The starting design is a 69-residue minibinder that lays two helices against a bacterial transcriptional regulator of the Rrf2 family.

Target: MHITLEADYAVRIVNCLSQNRMRMDAKTIAANTGVTLRFSLKILRKLVAEGVVRSYKGTQGGYELARPASEISLGEVVEIVEGPITISRCVGSEDFQCTRVQDGECRFNKTYSEVAQMVREKLYNVHFGE

Starting design: SPKDGDEAEKLEYFKDFADIFDDIIDVLDRALKNGPKDEEELQRTIDQLEAYINMAKLLYEEFLEEFGQ

Computed backbone of the complex, before any changes:
């Protein structure tokens, strides 16, 4: 199981902005992170949409964090680009109806959900700027 | 082949453009349905649209630089 390439790139971009106190244009962000301009624009659009990054127009324009780096968690950046973090690839899937058999949740789904929650808690406790 | 790789990369640009336009439409649709509550929210909506339009312009410039004349 791997963090996707897009999530890694998003973390690089946010980290780059967190370490630079001035606005950076997209080409400079791409150069500093090693992410292509096309990919950088795709990720920046998602980060702007979710209020992590703010865009400014004009010759003094560019991108900067919309909130203090210390208030932006690793978990929220990952989930912005990946969607919700889940581990639930239950072997017994809903097609096998494990919860139906026992009139309760499948015991394996409960474990997977607990692990997913542990992963989320860890990622949400790590912030940029630390 | 190099030619096949170019066509695949061009398709990725087209998909990125389509995604930007979809996001612009979503912002406008929400604004038309709900309306901004105050001047501050209106300005945030405008800023978001300007960001997306600028991203589309930059993407187009990059596309022309890579595949243009």
């Amino acid at each position: 199981m791997h963090i996707t390439l897009e999530a890694d790139y998003a973390v690089r971009i946010v980290n780059c902005l967190s370490q630079n106190r001035m606005r950076m244009d997209a080409k400079t962000i791409a150069a500093n992170t090693g992410v292509t301009l096309r990919f950088s624009l795709k990720i920046l659009r998602k980060l702007v949409a979710e209020g992590v990054v703010r865009s400014y127009k004009g010759t003094q324009g560019g991108y900067e964090l919309a909130r203090p780096a210390s208030e932006i968690s690793l978990g929220e950046v990952v989930e912005i680009v990946e969607g919700p973090i889940t581990i639930s690839r239950c072997v017994g899937s809903e097609d096998f109806q494990c919860t139906r058999v026992q009139d309760g949740e499948c015991r394996f789904n409960k474990t997977y959900s607990e692990v997913a929650q542990m992963v989320r808690e860890k990622l949400y406790n790590v912030h940029f700027g630390e | 082949s190099p030619k096949d790789g170019d066509e695949a990369e061009k398709l990725e640009y087209f998909k990125d453009f389509a995604d930007i336009f979809d996001d612009i439409i979503d912002v406008l649709d929400r604004a038309l349905k709900n309306g901004p509550k105050d001047e501050e929210e209106l300005q945030r909506t405008i800023d978001q649209l300007e960001a997306y339009i600028n991203m589309a312009k930059l993407l187009y410039e990059e596309f022309l630089e890579e595949f243009g004349q």

All structures and effects on binding described here are computed predictions, not measurements.

The binder sits mainly on the target helix that carries L37, R38, L41, L44 and R45. From the binder's first helix, Y13 and D16 lie against target R38, with D16 forming a salt bridge. Further along, I20 rests on target R45 and D23 pairs with its charge. From the second helix, Y52 also meets R45, while M55 nestles among target L41, L44, R45 and Y63. Binder L58 leans on target L41, L59 on R38 and L41, and E62 on L37.

Each step makes replacements in the parent, meaning the best design up to that point.

## Step 1: Y52Q+L59E

Variant Y52Q+L59E has a far lower predicted affinity for the target than the parent. In the parent, Y52 lies against target R45, and L59 against target R38 and L41. The variant cannot be placed reliably, so its contacts are unknown. Trading a ring and a leucine for polar side chains plausibly removes useful nonpolar surface, though either replacement could be responsible.

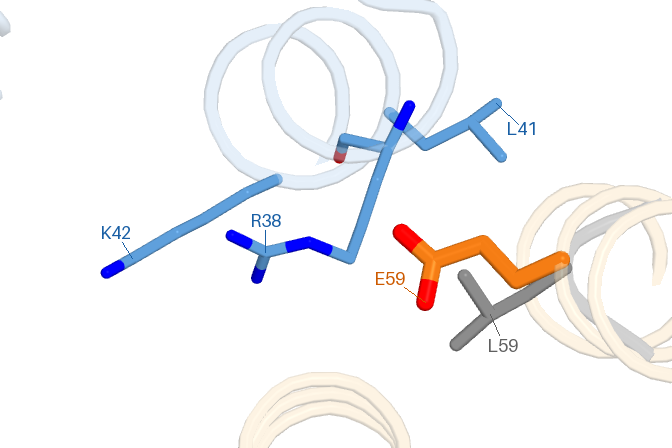
L59E near target R38, L41 and K42, with the variant laid onto the parent's pose; in close-ups the old side chain is gray, the new one orange and target residues blue. In every panel, a dashed line is a polar contact in that particular model; some don't hold up in repeat predictions, and the text doesn't count them.

## Step 2: A31V+E50N

The predicted effect of A31V+E50N on binding is favorable. Binder position 31 has no consistent contact with the target as either alanine or valine. E50 only grazes K57 in a target loop, whereas N50 settles against it. The shorter, neutral amide may fit there better, but an indirect contribution from the valine cannot be excluded. Both replacements enter the parent.

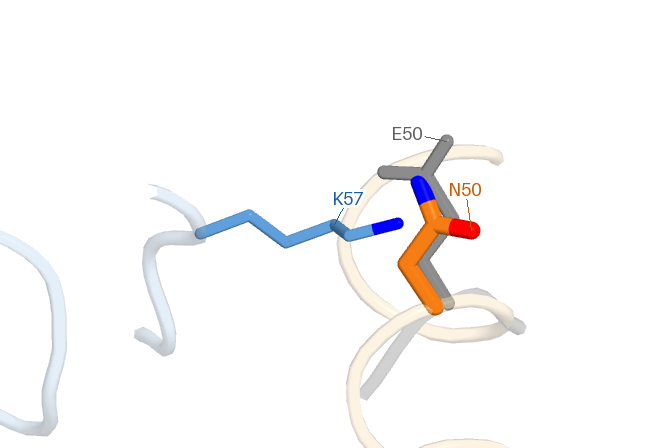
E50N beside target K57.

## Step 3: D16Y+L58Y

The binder carrying D16Y+L58Y is predicted to underperform the parent by a wide margin. D16 forms a salt bridge with target R38, and L58 rests on target L41; the variant has no dependable binding position. Tyrosine cannot supply the aspartate's charge, and its ring may be too bulky in place of the leucine. The parent stays as it is.

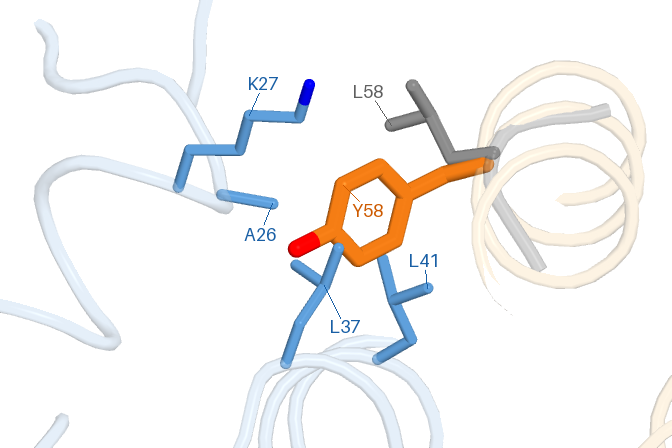
L58Y near target A26, K27, L37 and L41, with the variant laid onto the parent's pose.

## Step 4: I20E

By prediction, the binder with I20E should bind much less avidly than the parent. I20 lies against target R45, but E20 makes no lasting contact with the target, and the binder sits differently. An acid near an arginine can look attractive, yet arginine also has a hydrocarbon stem. This position appears to serve as a nonpolar support for that side chain, so I20 is kept.

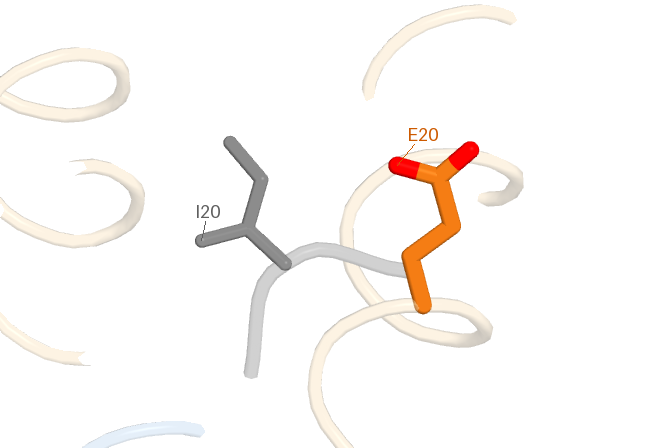
I20E, with the parent laid onto the new pose and no target residue close enough to be drawn.

## Step 5: L59M

The L59M variant seems, in the model, to bind far less strongly than the parent. L59 sits against target R38, while M59 only brushes R38 and L41. Both side chains are hydrophobic, so the difference probably lies in shape: branched leucine may fill this spot more snugly than a slender, flexible methionine. The leucine stays.

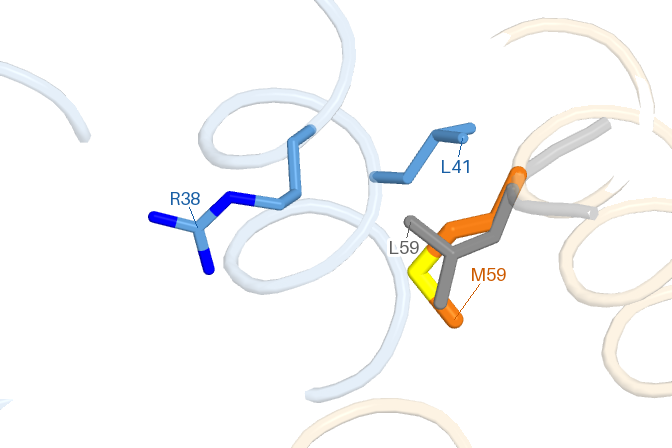
L59M beside target R38 and L41.

## Step 6: L59F

For variant L59F, computed affinity is much lower than the parent's. The leucine's contact with target R38 gives way to a complex too uncertain to interpret. A rigid aromatic ring may not fit where the leucine does. Together with step 5, this suggests that hydrophobicity alone is not enough at binder position 59.

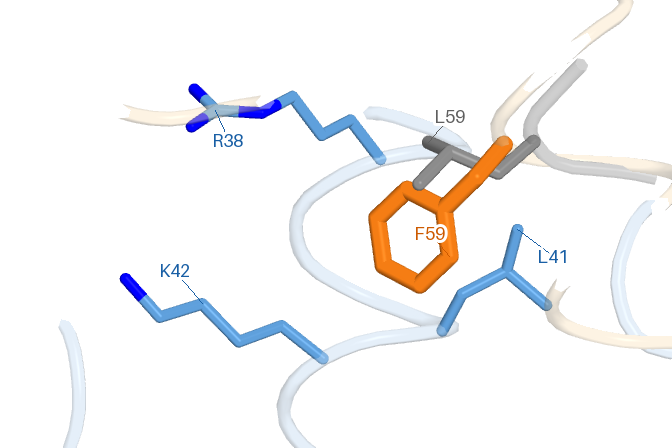
L59F near target R38, L41 and K42.

## Step 7: E12D+L59M

The modelled effect of E12D+L59M on binding is strongly detrimental. E12 is only just in reach of target R38, and D12 gains a backbone hydrogen bond with it. M59 now rests on target L41, where L59 rested on R38. These contacts look reasonable and do not by themselves explain the result. Since L59M also fares badly alone, it is the likelier cause, and neither replacement is kept.

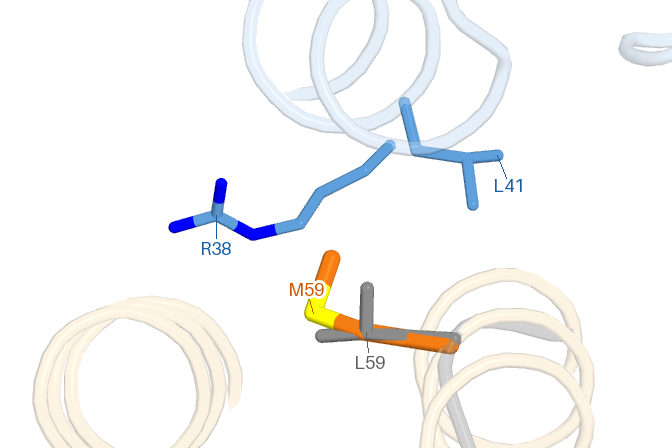
L59M, in the variant that also carries E12D, beside target R38 and L41.

## Step 8: Y13E

With Y13E, the binder falls far short of the parent in predicted binding. Y13 lies against target R38, and with glutamate in its place the model finds no convincing arrangement. A tyrosine ring offers a broad face to an arginine's stem and flat charged group. Glutamate offers an opposite charge but little of that surface, and apparently this is no substitute.

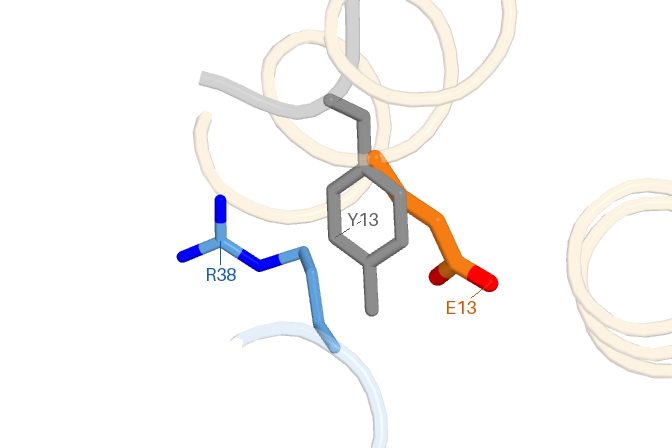
Y13E near target R38.

## Step 9: Y13Q+D19Q

The binder with Y13Q+D19Q is expected to bind far less avidly than the parent. The replacements remove the ring beside target R38 and the charge behind a salt bridge that D19 makes with target R45 in this parent. The variant's placement is uncertain. The result fits a need for the ring at position 13, but D19 is not tested separately. Both original residues remain.

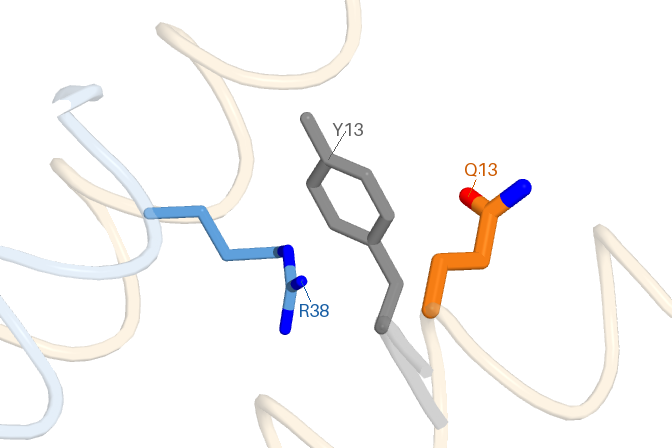
Y13Q near target R38, with the variant laid onto the parent's pose.

## Step 10: Y52G

It seems from the prediction that the Y52G variant binds much less strongly than the parent. Y52 rests against target R45, while G52 keeps no regular contact with the target. The loss spreads: binder I20 comes away from target R45, and binder M55 from target L41. The ring may therefore help seat both helices, although glycine could also loosen the helix it sits in.

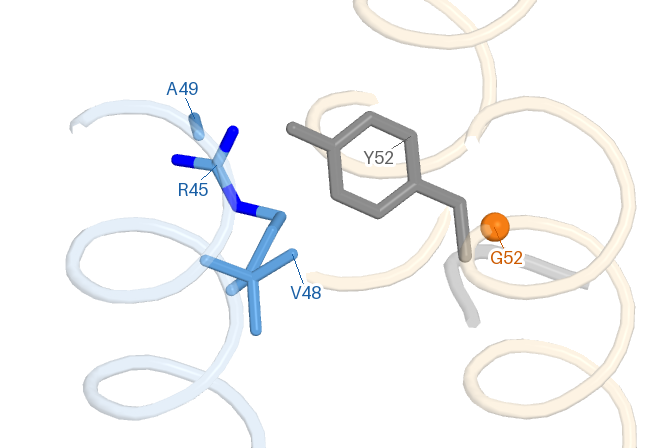
Y52G near target R45, V48 and A49.

## Step 11: A51G+Y52H

Variant A51G+Y52H has a predicted affinity far below the parent's. A51 lightly touches target V48 and S55, and Y52 lies on target R45; no trustworthy placement emerges for the variant. Histidine keeps a ring, but a smaller and more polar one, and glycine tends to destabilize helices. Either could account for the drop, and the parent is unchanged.

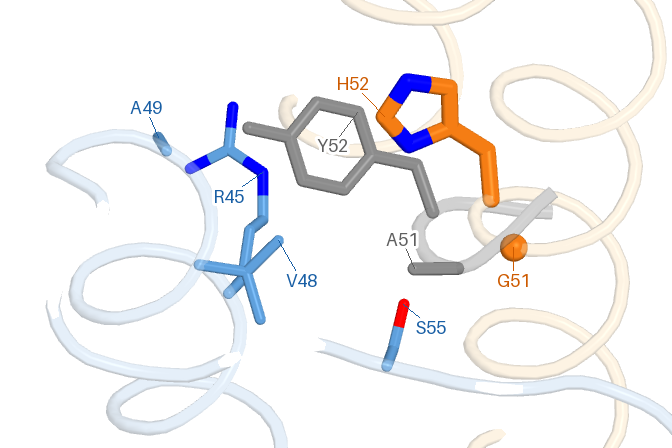
Y52H and A51G near target R45, V48, A49 and S55.

## Step 12: M55E+E62N

The computed effect of M55E+E62N on binding is severely detrimental. In the parent, M55 reaches among target L41, L44, R45 and Y63, and E62 lies against target L37. The variant does not settle into a credible complex. Putting a charge into the largely nonpolar pocket around the methionine is probably costly, though E62N may contribute too.

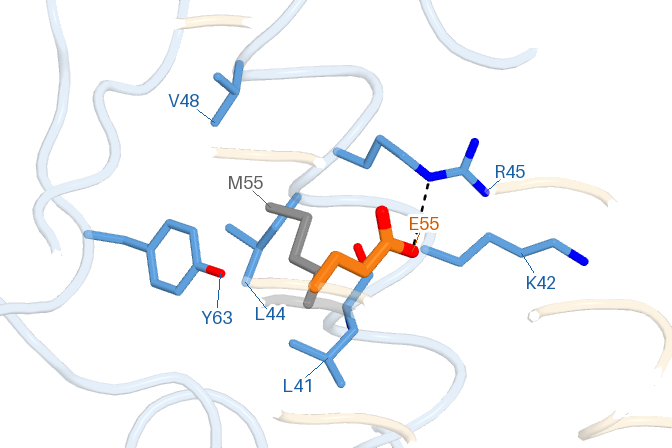
M55E near target L41, K42, L44, R45, V48 and Y63.

## Step 13: Y52F+E62D

The binder carrying Y52F+E62D is predicted to outperform the parent. F52 keeps the tyrosine's contact with target R45 and also lies against target V48 and A49. D62 rests on target L37 as E62 did. Elsewhere, binder Q48 gains a hydrogen bond to the backbone of target V48.

Dropping the hydroxyl may let the ring sit closer to the nonpolar valine and alanine. That reading fits the poor showing of the variants with glutamine, glycine or histidine here, but Y52F is not isolated from E62D. Both are carried forward.

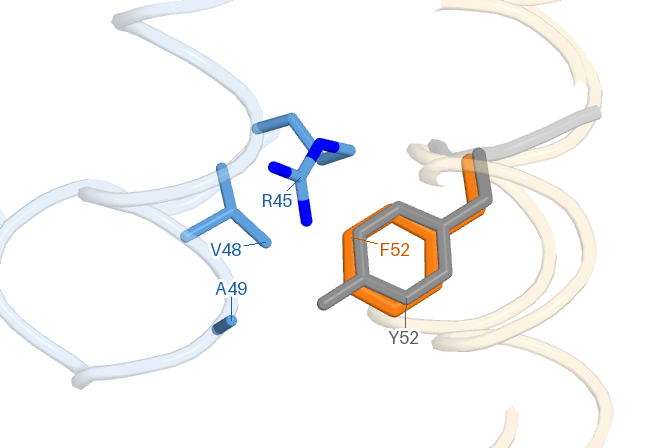
Y52F beside target R45, V48 and A49.

## Step 14: D47N+M55Q

In the model, the binder with D47N+M55Q should bind much less avidly than the parent. D47 only skims target S55, whereas binder M55 is now surrounded by target L41, L44, R45, V48 and Y63. The variant's position is too doubtful to yield contacts. Glutamine is close to methionine in size and uncharged, so polarity alone may be enough to upset this pocket. As in step 12, a second replacement leaves the cause open, and neither is kept.

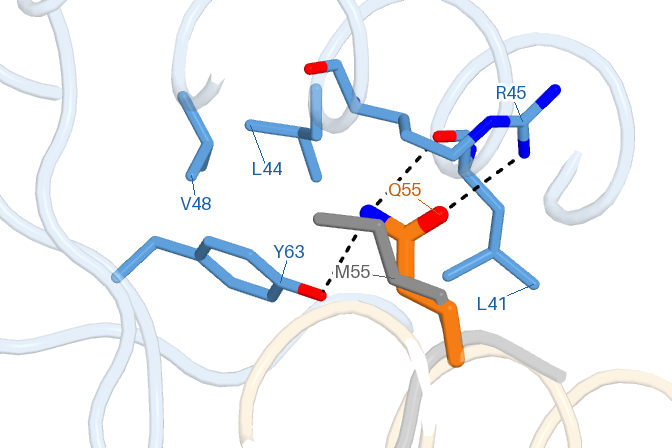
M55Q near target L41, L44, R45, V48 and Y63.

## Step 15: N54D

The N54D variant appears to bind more strongly than the parent in the prediction. N54 makes a glancing contact with target Y63, and D54 an equally light one with target K57. A negative charge near the lysine could help, but no salt bridge is seen, and such faint contacts leave the gain largely unexplained. D54 joins the parent.

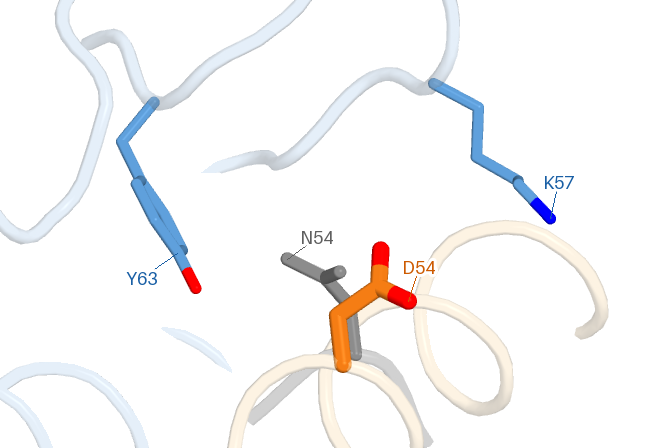
N54D near target K57 and Y63.

## Step 16: F17L+D23S

Variant F17L+D23S has a higher predicted affinity than the parent. Neither F17 nor L17 is in sustained contact with the target. D23 lies against target R45 and forms a salt bridge with it; S23 stays against the arginine and forms a hydrogen bond instead. Binder D19 pairs with R45 in this variant, which may make a second acid unnecessary. L17 could also act through the binder's own packing, so the credit cannot be divided. Both replacements are kept.

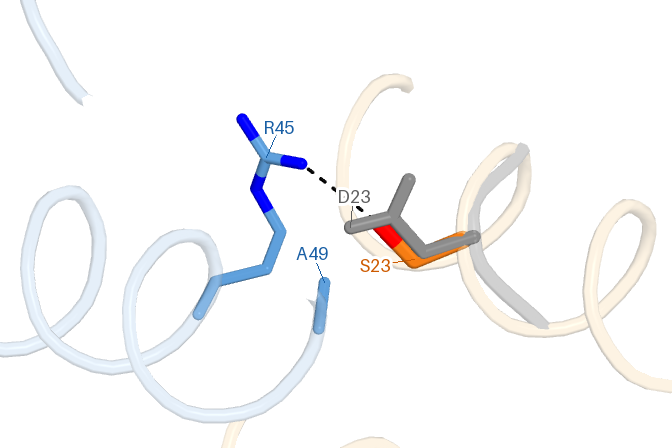
D23S near target R45 and A49.

## The final design

The best design overall carries F17L+D23S+A31V+E50N+Y52F+N54D+E62D. It is predicted to bind far better than the starting design, and its interface is modelled with confidence.

Final design: SPKDGDEAEKLEYFKDLADIFDSIIDVLDRVLKNGPKDEEELQRTIDQLNAFIDMAKLLYEDFLEEFGQ

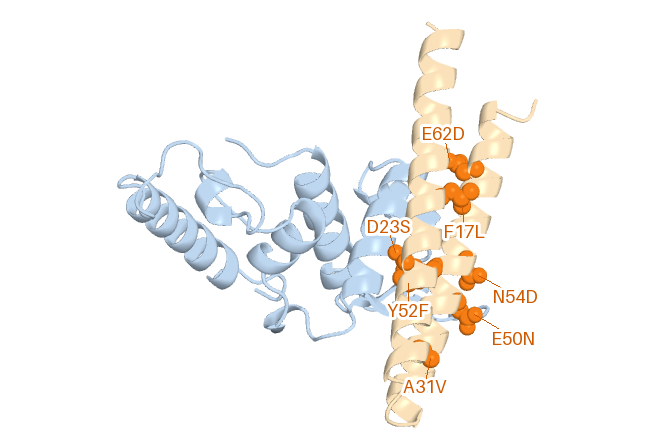
The whole final complex, with the target pale blue, the binder pale orange and the side chains that differ from the start as orange spheres.

## What this target wants from a binder

The predictions favor nonpolar cover for the target helix, including its arginines. Binder M55 occupies the pocket of target L41, L44, R45, V48 and Y63, with a large nonpolar ring, F52, beside it on target R45, V48 and A49. Leucines at binder positions 58 and 59 continue the patch over target L37, R38 and L41, and position 59 appears particularly sensitive to shape.

Each of the target arginines R38 and R45 is best met by both a packing partner and an acid: Y13 and D16 for R38, and I20 and D19 for R45, with S23 adding a hydrogen bond. The support for keeping D16, D19, M55 and L58 comes only from paired replacements.

The predicted gains come with modest changes around this core, including N50 and D54 near target K57 and D62 on target L37. Binder Q48 adds a hydrogen bond to the target backbone. Binder R44 lies close to the like charge of target R54, a possible liability that remains untested.

The predictions argue against polar or charged side chains at binder positions 20, 52 and 55, giving up the ring at 13, glycine at 52, and methionine or phenylalanine at 59. Above all, they disfavor trading a side chain that rests against a target arginine for an acid on the strength of charge alone.